Biochemist: The target is a PepSY domain-containing protein from Halobacteria, and the binder is a nanobody. Residues are numbered sequentially along each chain, not by an antibody scheme.
Target sequence: MVDVPDEETAAEIAERYAEAECTGQFGTVTDVGKQDAEWVVAFETHTFSETYTHRVRITERVGNVIAHERSSRFE
Starting nanobody: EVQLVESGGGLVQPGGSLRLSCTASGMVRNILAMGWYRQAPGNQRELAATISGGGILNYADSVKGRFTISRDKNTVYLQMNSLKPEDTAVYYCHLHIRKTRLWEVHYWGQGTQVTVSS

Computed backbone of the complex, before any changes:
């Protein structure tokens, strides 16, 4: 029995994470995949001037976000 | 890839002390910050203490004077003294790195429970 059995649940966890931890308004989920008992959700957040891209890694069994990559504004 | 291994939580009486530790292993580079966040039931996760790559310390007002953060390379420690019931929470190790010029990564530990109860 796992806490994150499907893509919809993974996407919901990513959205809650983004609302708590990310700059900008949650926009859209661009990809959901699963590998080795972990979900990877790609999504965007938006400010009035920028779009940030994000990927979060979520454990299937418990639903913990264990890694979060986002685009950096420095070049 | 990076793994975080946390330890040191537990049950203590008010006024007691605990020391948390967290070691980052794997491809650890360009550390921007390491530290501890905590989450009590029904609340959002909040910063407890962080130390930047350059050694700048940041504490939540609620823990100043009671908690001390320190770092030795890829291991971060949180000394928690004069613990109060309000400190009861799951404490998550956090690592913030710059992976490339364009990408930053945040890693989160599995969390360790700290319970302060009479």
């Amino acid at each position: 029995m796992v806490d994150v059995p499907d893509e919809e649940t993974a996407a919901e966890i990513a959205e809650r994470y983004a609302e708590a931890e990310c700059t900008g308004q949650f926009g859209t989920v661009t990809d959901v995949g699963k590998q080795d008992a972990e979900w990877v959700v790609a999504f965007e957040t938006h400010t009035f001037s920028e779009t940030y891209t994000h990927r979060v890694r979520i454990t299937e069994r418990v639903g913990n976000v264990i890694a979060h990559e986002r685009s950096s504004r420095f070049e | 890839e990076v793994q975080l291994v946390e330890s040191g939580g537990g049950l203590v009486q008010p006024g007691g002390s605990l020391r948390l530790s967290c070691t980052a292993s794997g491809m650890v580079r360009n550390i921007l910050a390491m530290g501890w966040y905590r989450q009590a039931p029904g609340n959002q996760r909040e910063l407890a203490a962080t130390i930047s790559g350059g050694g700048i310390l940041n504490y939540a007002d609620s823990v100043k004077g009671r908690f001390t953060i320190s770092r030795d390379k890829n291991t971060v420690y949180l000394q928690m003294n004069s613990l109060k019931p309000e400190d009861t929470a799951v404490y998550y190790c956090h690592l913030h790195i710059r992976k490339t010029r364009l990408w930053e990564v945040h890693y989160w530990g599995q969390g360790t429970q700290v319970t302060v109860s009479s």
How does the starting design sit?

Structural biologist: Mostly through CDR3, which lies along a target strand. In the model, the backbones of the binder's Leu102, Glu104, His106 and Trp108 hydrogen-bond with the target's Ser72, Arg70, His68 and Ile66, much as neighboring strands pair. Side chains add to this: Glu104 forms a salt bridge with the target's Arg70, Lys99 forms one with Glu69, and framework Arg45 forms one with Glu21. Structures and binding effects alike are computed estimates, and only experiments could confirm them.

Biochemist: Trial 1 makes two CDR3 swaps, Arg101 to Met and Tyr107 to Pro. Arg101 only grazes the target's Ser72 and Glu75, while Tyr107 lies against Ala67. What happens?

Structural biologist: The pair is predicted to diminish binding greatly, so the parent stays. The model finds no trustworthy placement, leaving no new contacts to read. Proline takes away Tyr107's aromatic ring, which may matter, but the two swaps aren't separated.

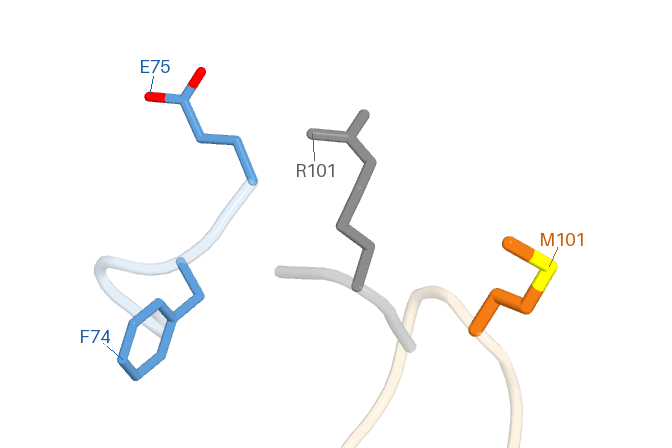
Arg101 to Met laid onto the earlier design's pose, with the old side chain gray, the new one orange and the target's Phe74 and Glu75 blue. Each close-up shows one of several predicted models, with close polar atoms joined by dashes; a bond that most other predictions lack is treated as absent in the text.

Biochemist: Trial 2 returns to that parent with Arg101 to Gly and Val105 to Ala. Val105, also in CDR3, packs against the target's Glu69.

Structural biologist: This pair is predicted to diminish binding, and the parent is kept. Again the modelled pose is unreliable. Alanine offers less greasy surface than valine, a possible cause, though glycine at 101 could contribute.

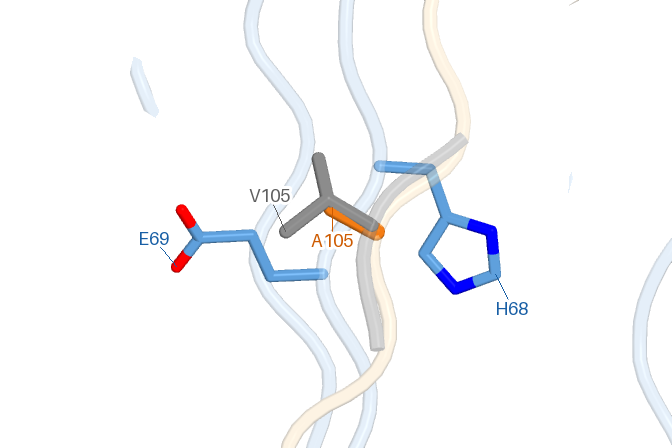
Val105 to Ala, shown with the target's His68 and Glu69.

Biochemist: Trial 3 combines Lys99 to Arg with Val105 to Thr. Lys99 holds the salt bridge to the target's Glu69, and Val105 packs on that same residue.

Structural biologist: Binding is predicted to diminish greatly, so the parent is unchanged. No dependable pose emerges. Arginine keeps the positive charge, so the more polar threonine is perhaps the likelier problem, but that is only an inference.

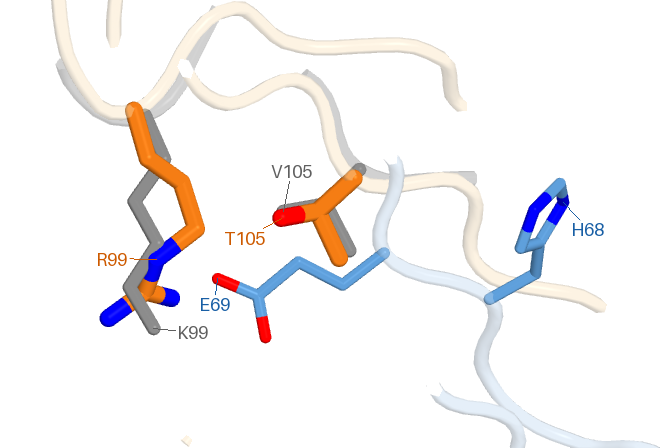
Val105 to Thr and Lys99 to Arg, shown with the target's His68 and Glu69.

Biochemist: Trial 4 has Arg98 to Ser and Tyr107 to Leu. In the parent, Arg98 hydrogen-bonds to the target's Ser72, and Tyr107 covers Ala67.

Structural biologist: The two together are predicted to diminish binding by a large margin. The parent remains, and the variant's contacts can't be read with confidence. Leucine is greasy but not aromatic, which may not be enough at 107; the serine's share is unknown.

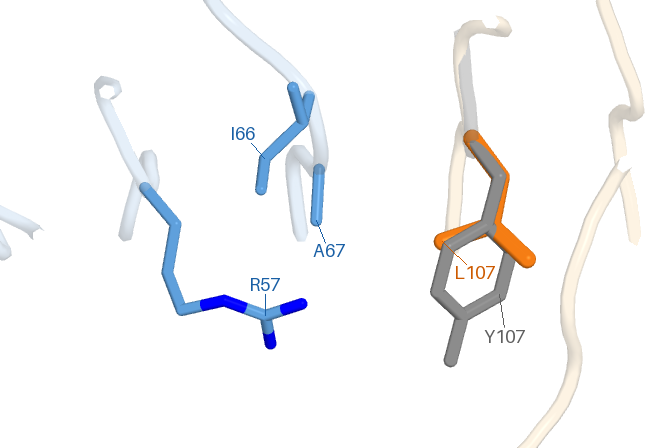
Tyr107 to Leu, shown with the target's Arg57, Ile66 and Ala67.

Biochemist: Trial 5 swaps Val105 to Tyr and Tyr107 to Ile, changing the residues that pack on the target's Glu69 and Ala67.

Structural biologist: Another large loss: the pair is predicted to diminish binding, and the parent carries on. The model can't place the variant reliably. Tyrosine may be too bulky for 105, while isoleucine again removes the ring at 107.

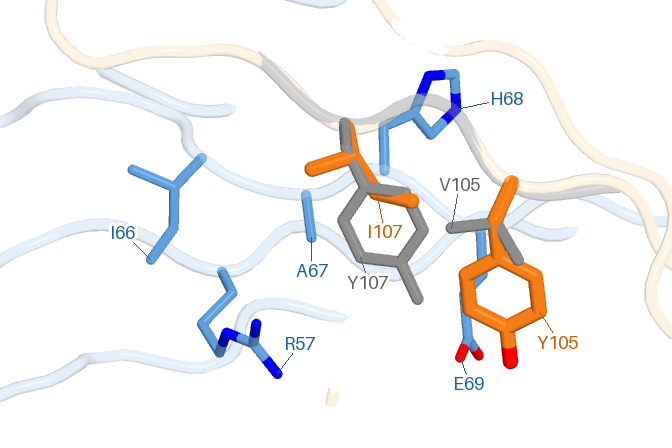
Val105 to Tyr and Tyr107 to Ile laid onto the earlier design's pose, with the target's Arg57, Ile66, Ala67, His68 and Glu69.

Biochemist: In trial 6, Arg98 becomes Lys and Glu104 becomes Arg. Arg98 reaches the target's Ser72; Glu104 pairs with Arg70 through both backbone and side chain, and also packs on Ser72.

Structural biologist: That is predicted to diminish binding greatly, and the parent holds. No confident arrangement is left to inspect. Arginine at 104 would set positive charge against the target's positive Arg70, a plausible reason for the loss.

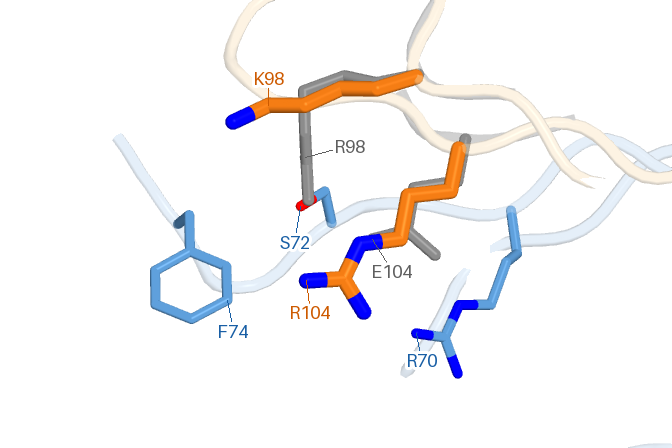
Glu104 to Arg and Arg98 to Lys laid onto the earlier design's pose, with the target's Arg70, Ser72 and Phe74.

Biochemist: Trial 7 brings Leu102 to Tyr and Tyr107 to Trp. Leu102 meets the target's Ser72 through its backbone, and Tyr107 sits on Ala67.

Structural biologist: Predicted binding is essentially unchanged, so the parent isn't replaced. Tyr102 keeps the backbone hydrogen bond to Ser72, and Trp107 covers Arg57 as well as Ala67. Keeping an aromatic ring at 107 may help explain why this pair is tolerated.

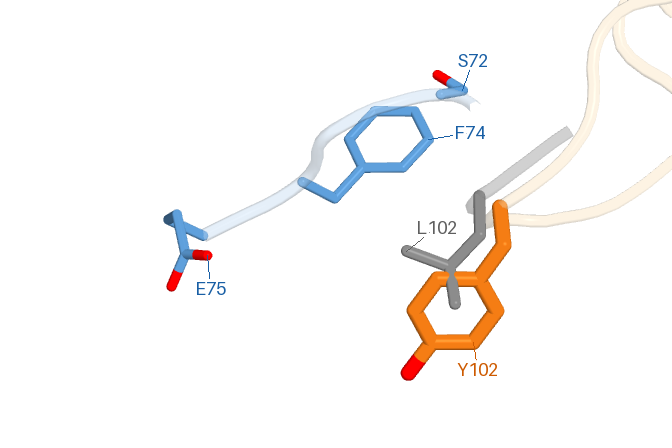
Leu102 to Tyr, shown with the target's Ser72, Phe74 and Glu75.

Biochemist: Trial 8 is a single swap, Trp103 to Phe. This CDR3 tryptophan packs across the target's Glu69, Arg70 and Ser71.

Structural biologist: On its own, it is predicted to diminish binding greatly, and the parent stays. The pose is no longer dependable. The loss belongs to this swap, but the contacts don't show why another aromatic residue fares so poorly.

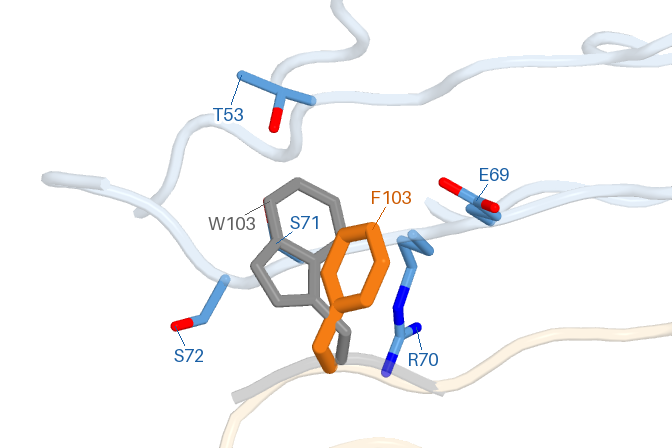
Trp103 to Phe, shown with the target's Thr53, Glu69, Arg70, Ser71 and Ser72.

Biochemist: Trial 9 is also single: Arg101 to Asn, where the arginine makes only slight contact with the target's Ser72 and Glu75.

Structural biologist: Predicted binding holds about level, and the parent is retained. Asn101 still brushes Ser72 but no longer Glu75. Such marginal contact probably contributes little.

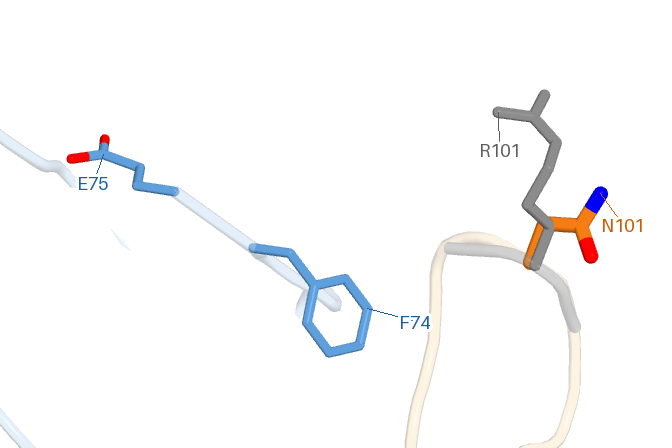
Arg101 to Asn, shown with the target's Phe74 and Glu75.

Biochemist: Trial 10 repeats Arg101 to Asn and adds Tyr107 to Asn, at the position resting on the target's Ala67.

Structural biologist: Now binding is predicted to diminish greatly, so the parent stands, and the modelled placement is unreliable. Since Asn101 alone changes little, the comparison points to Asn107. A small polar side chain probably replaces the tyrosine ring poorly.

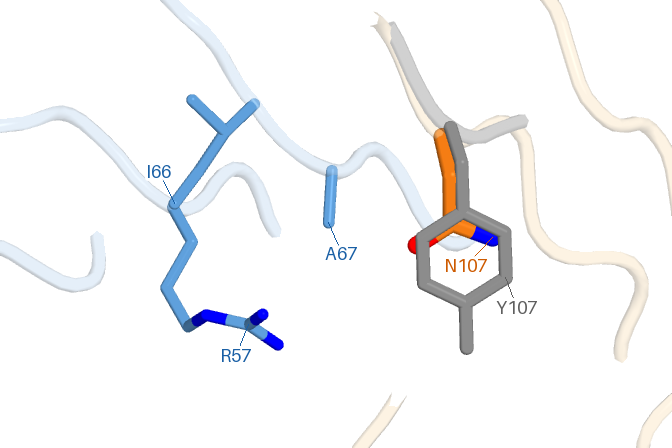
Tyr107 to Asn, shown with the target's Arg57, Ile66 and Ala67.

Biochemist: Trial 11 joins Glu104 to Pro with His106 to Phe. Glu104 is the partner of the target's Arg70, and His106 both packs on His68 and bonds to it through the backbone.

Structural biologist: The combination is predicted to diminish binding by a wide margin, leaving the parent in place. No trustworthy pose remains. Proline gives up the negative charge facing Arg70, a likely cost, but this trial can't judge Phe106 separately.

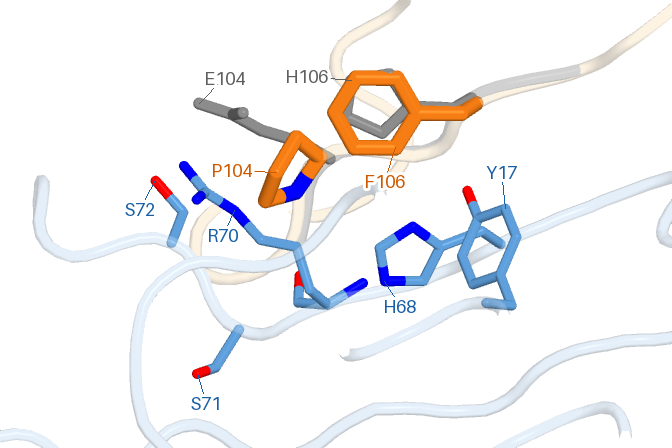
Glu104 to Pro and His106 to Phe laid onto the earlier design's pose, with the target's Tyr17, His68, Arg70, Ser71 and Ser72.

Biochemist: Trial 12 moves to CDR1 with one swap, Leu32 to Glu. Leu32 has no steady contact with the target.

Structural biologist: It is predicted to boost binding, and this design becomes the parent. Glu32 doesn't touch the target steadily either. Elsewhere, the binder's Glu1 now packs on Arg57 and Leu102 on Ser72, while Lys99 loses its salt bridge to Glu69 and Trp103 keeps Glu69 but not Arg70 or Ser71. That mixture doesn't explain the gain.

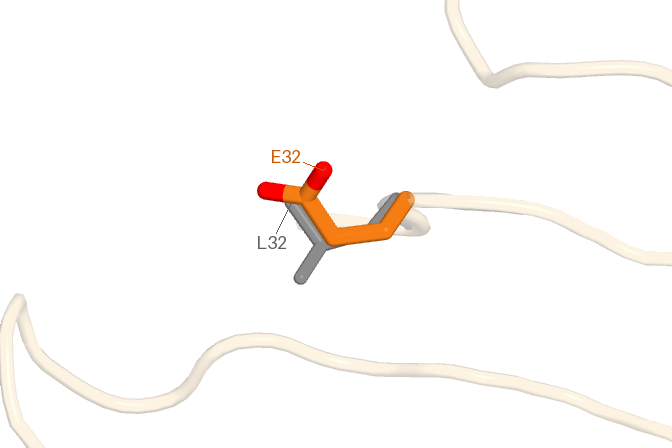
Leu32 to Glu, with no target residue close enough to be drawn.

Biochemist: Trial 13 builds on the Glu32 parent with Leu102 to Phe and Tyr107 to Phe. Leu102 now packs on the target's Ser72 besides its backbone bond, and Tyr107 still covers Ala67.

Structural biologist: Binding is predicted to diminish, so the Glu32 parent remains. Phe102 keeps the backbone bond but not the packing, and Phe107 stays on Ala67. Glu1 also lets go of Arg57. The lost packing may contribute, though neither swap is isolated.

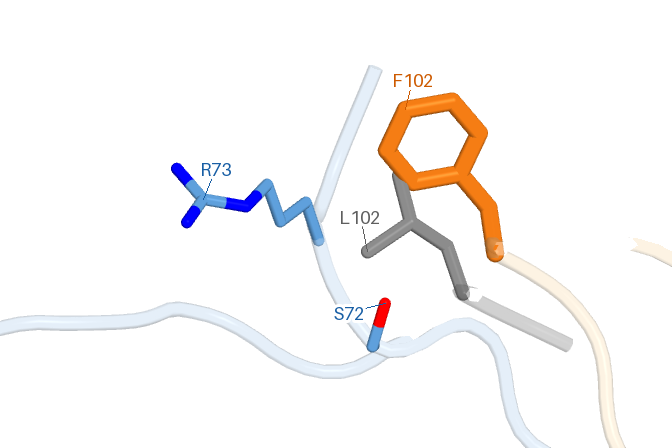
Leu102 to Phe, shown with the target's Ser72 and Arg73.

Biochemist: Trial 14 sets Glu104 to Tyr alongside Tyr107 to Trp. Glu104 still forms its salt bridge and backbone bond with the target's Arg70; Tyr107 remains on Ala67.

Structural biologist: The pair is predicted to diminish binding greatly, and the parent is kept. The model gives no confident pose. Trp107 was tolerated in trial 7, with a different partner and parent, so suspicion falls on Tyr104, which lacks the charge to pair with Arg70.

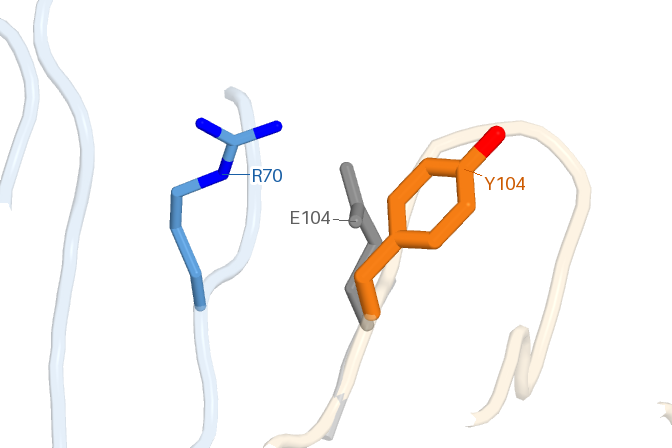
Glu104 to Tyr laid onto the earlier design's pose, with the target's Arg70.

Biochemist: Trial 15 takes Trp103 to Val and Tyr107 to Ser. Here they pack on the target's Glu69 and Ala67, respectively.

Structural biologist: This is predicted to diminish binding, so the parent doesn't change. Val103 still packs on Glu69, but Ser107 has only a faint touch on Ile66. Lys99 regains its salt bridge to Glu69, while Glu1 loses Arg57. The missing ring at 107 is a reasonable suspect, not a proven one.

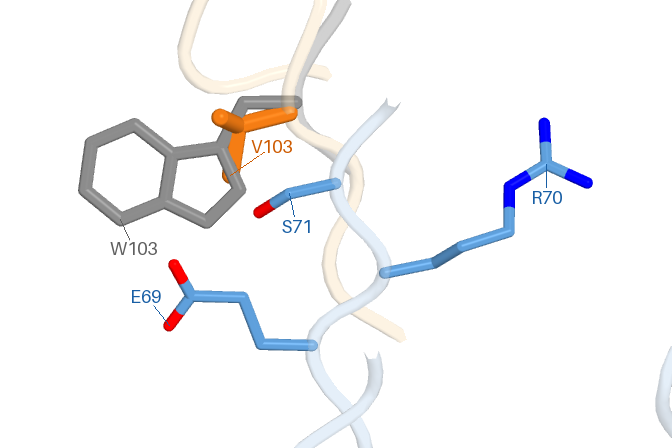
Trp103 to Val, shown with the target's Glu69, Arg70 and Ser71.

Biochemist: Trial 16 pairs Arg98 to Val with His106 to Phe. In the Glu32 parent, Arg98 has no steady target contact; His106 keeps its packing and backbone bond with His68.

Structural biologist: Together they are predicted to boost binding and become part of the parent. Val98 also makes no steady contact. Phe106 preserves the backbone bond and packs on both His68 and Arg70. Its broader aromatic contact may help, but Val98 could share the credit.

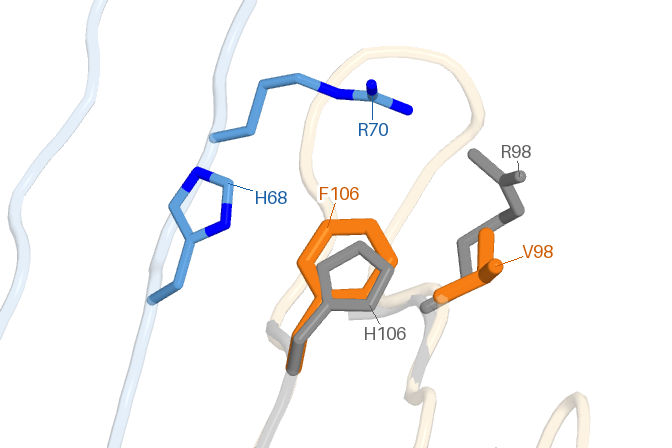
His106 to Phe and Arg98 to Val, shown with the target's His68 and Arg70.

Biochemist: Trial 17 adds Gly55 to Ser in CDR2 and Trp103 to Ile in CDR3. Gly55 has no steady contact, while Trp103 packs on and hydrogen-bonds to the target's Glu69.

Structural biologist: The pair is predicted to boost binding, so both swaps are carried forward. Ile103 keeps the packing on Glu69 without the hydrogen bond, and Ser55 still has no steady contact. These contacts don't account for the gain, and neither swap is isolated.

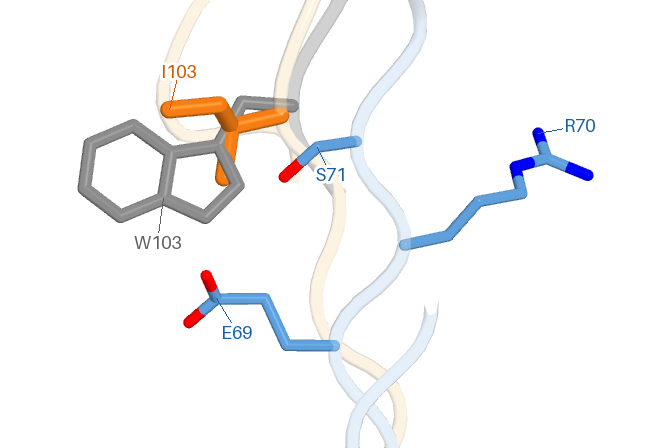
Trp103 to Ile, shown with the target's Glu69, Arg70 and Ser71.

Biochemist: So which design finishes best?

Structural biologist: The one from trial 17, carrying Glu32, Ser55, Val98, Ile103 and Phe106. Its binding is predicted to be much stronger than the starting design's, with a confidently modelled interface.
Final design: EVQLVESGGGLVQPGGSLRLSCTASGMVRNIEAMGWYRQAPGNQRELAATISGGSILNYADSVKGRFTISRDKNTVYLQMNSLKPEDTAVYYCHLHIVKTRLIEVFYWGQGTQVTVSS

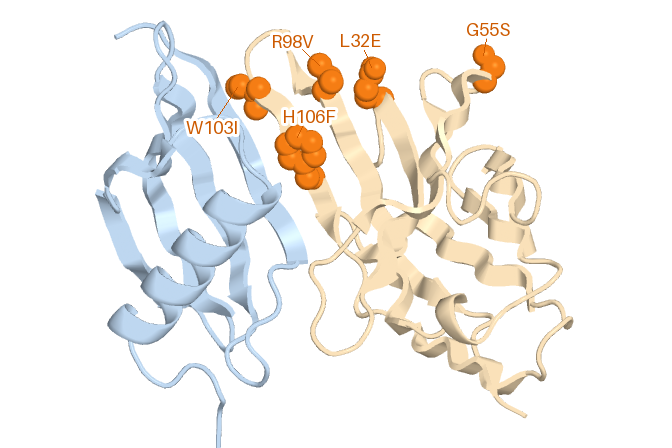
The whole final complex, with the target pale blue, the binder pale orange and the side chains that differ from the start shown as orange spheres.

Biochemist: What does this target want from a binder?

Structural biologist: The predictions favor a CDR3 that pairs along the target's strand from Ile66 to Ser72, with charges matched around it. Position 104 should stay glutamate, facing Arg70: arginine, proline and tyrosine all came with large predicted losses, though always beside another swap. Position 107 favors an aromatic residue over Ala67. Asparagine looks poor there, the other non-aromatic choices all sat in losing pairs, and tryptophan was tolerated once.

At 105, keep valine against Glu69; alanine, threonine and tyrosine each appeared in a weaker pair. Phenylalanine at 106 looks promising against His68 and Arg70 when Glu104 is kept. Position 103 depends on context: phenylalanine did badly in the original parent, valine was in a losing pair, and isoleucine was in a winning one. At 102, the backbone bond to Ser72 survives each swap tried, so leucine is a sensible default.

Arg101 can become asparagine at little predicted cost. Glu32 is favored, although its benefit is unexplained. The framework contacts, Glu1 with Arg57, Arg45 with Glu21, and Trp108 with Tyr17, Glu21 and Ile66, were never varied, so keeping them is prudent rather than tested. Above all, avoid placing positive charge opposite Arg70 or trading the ring at 107 for a small polar side chain.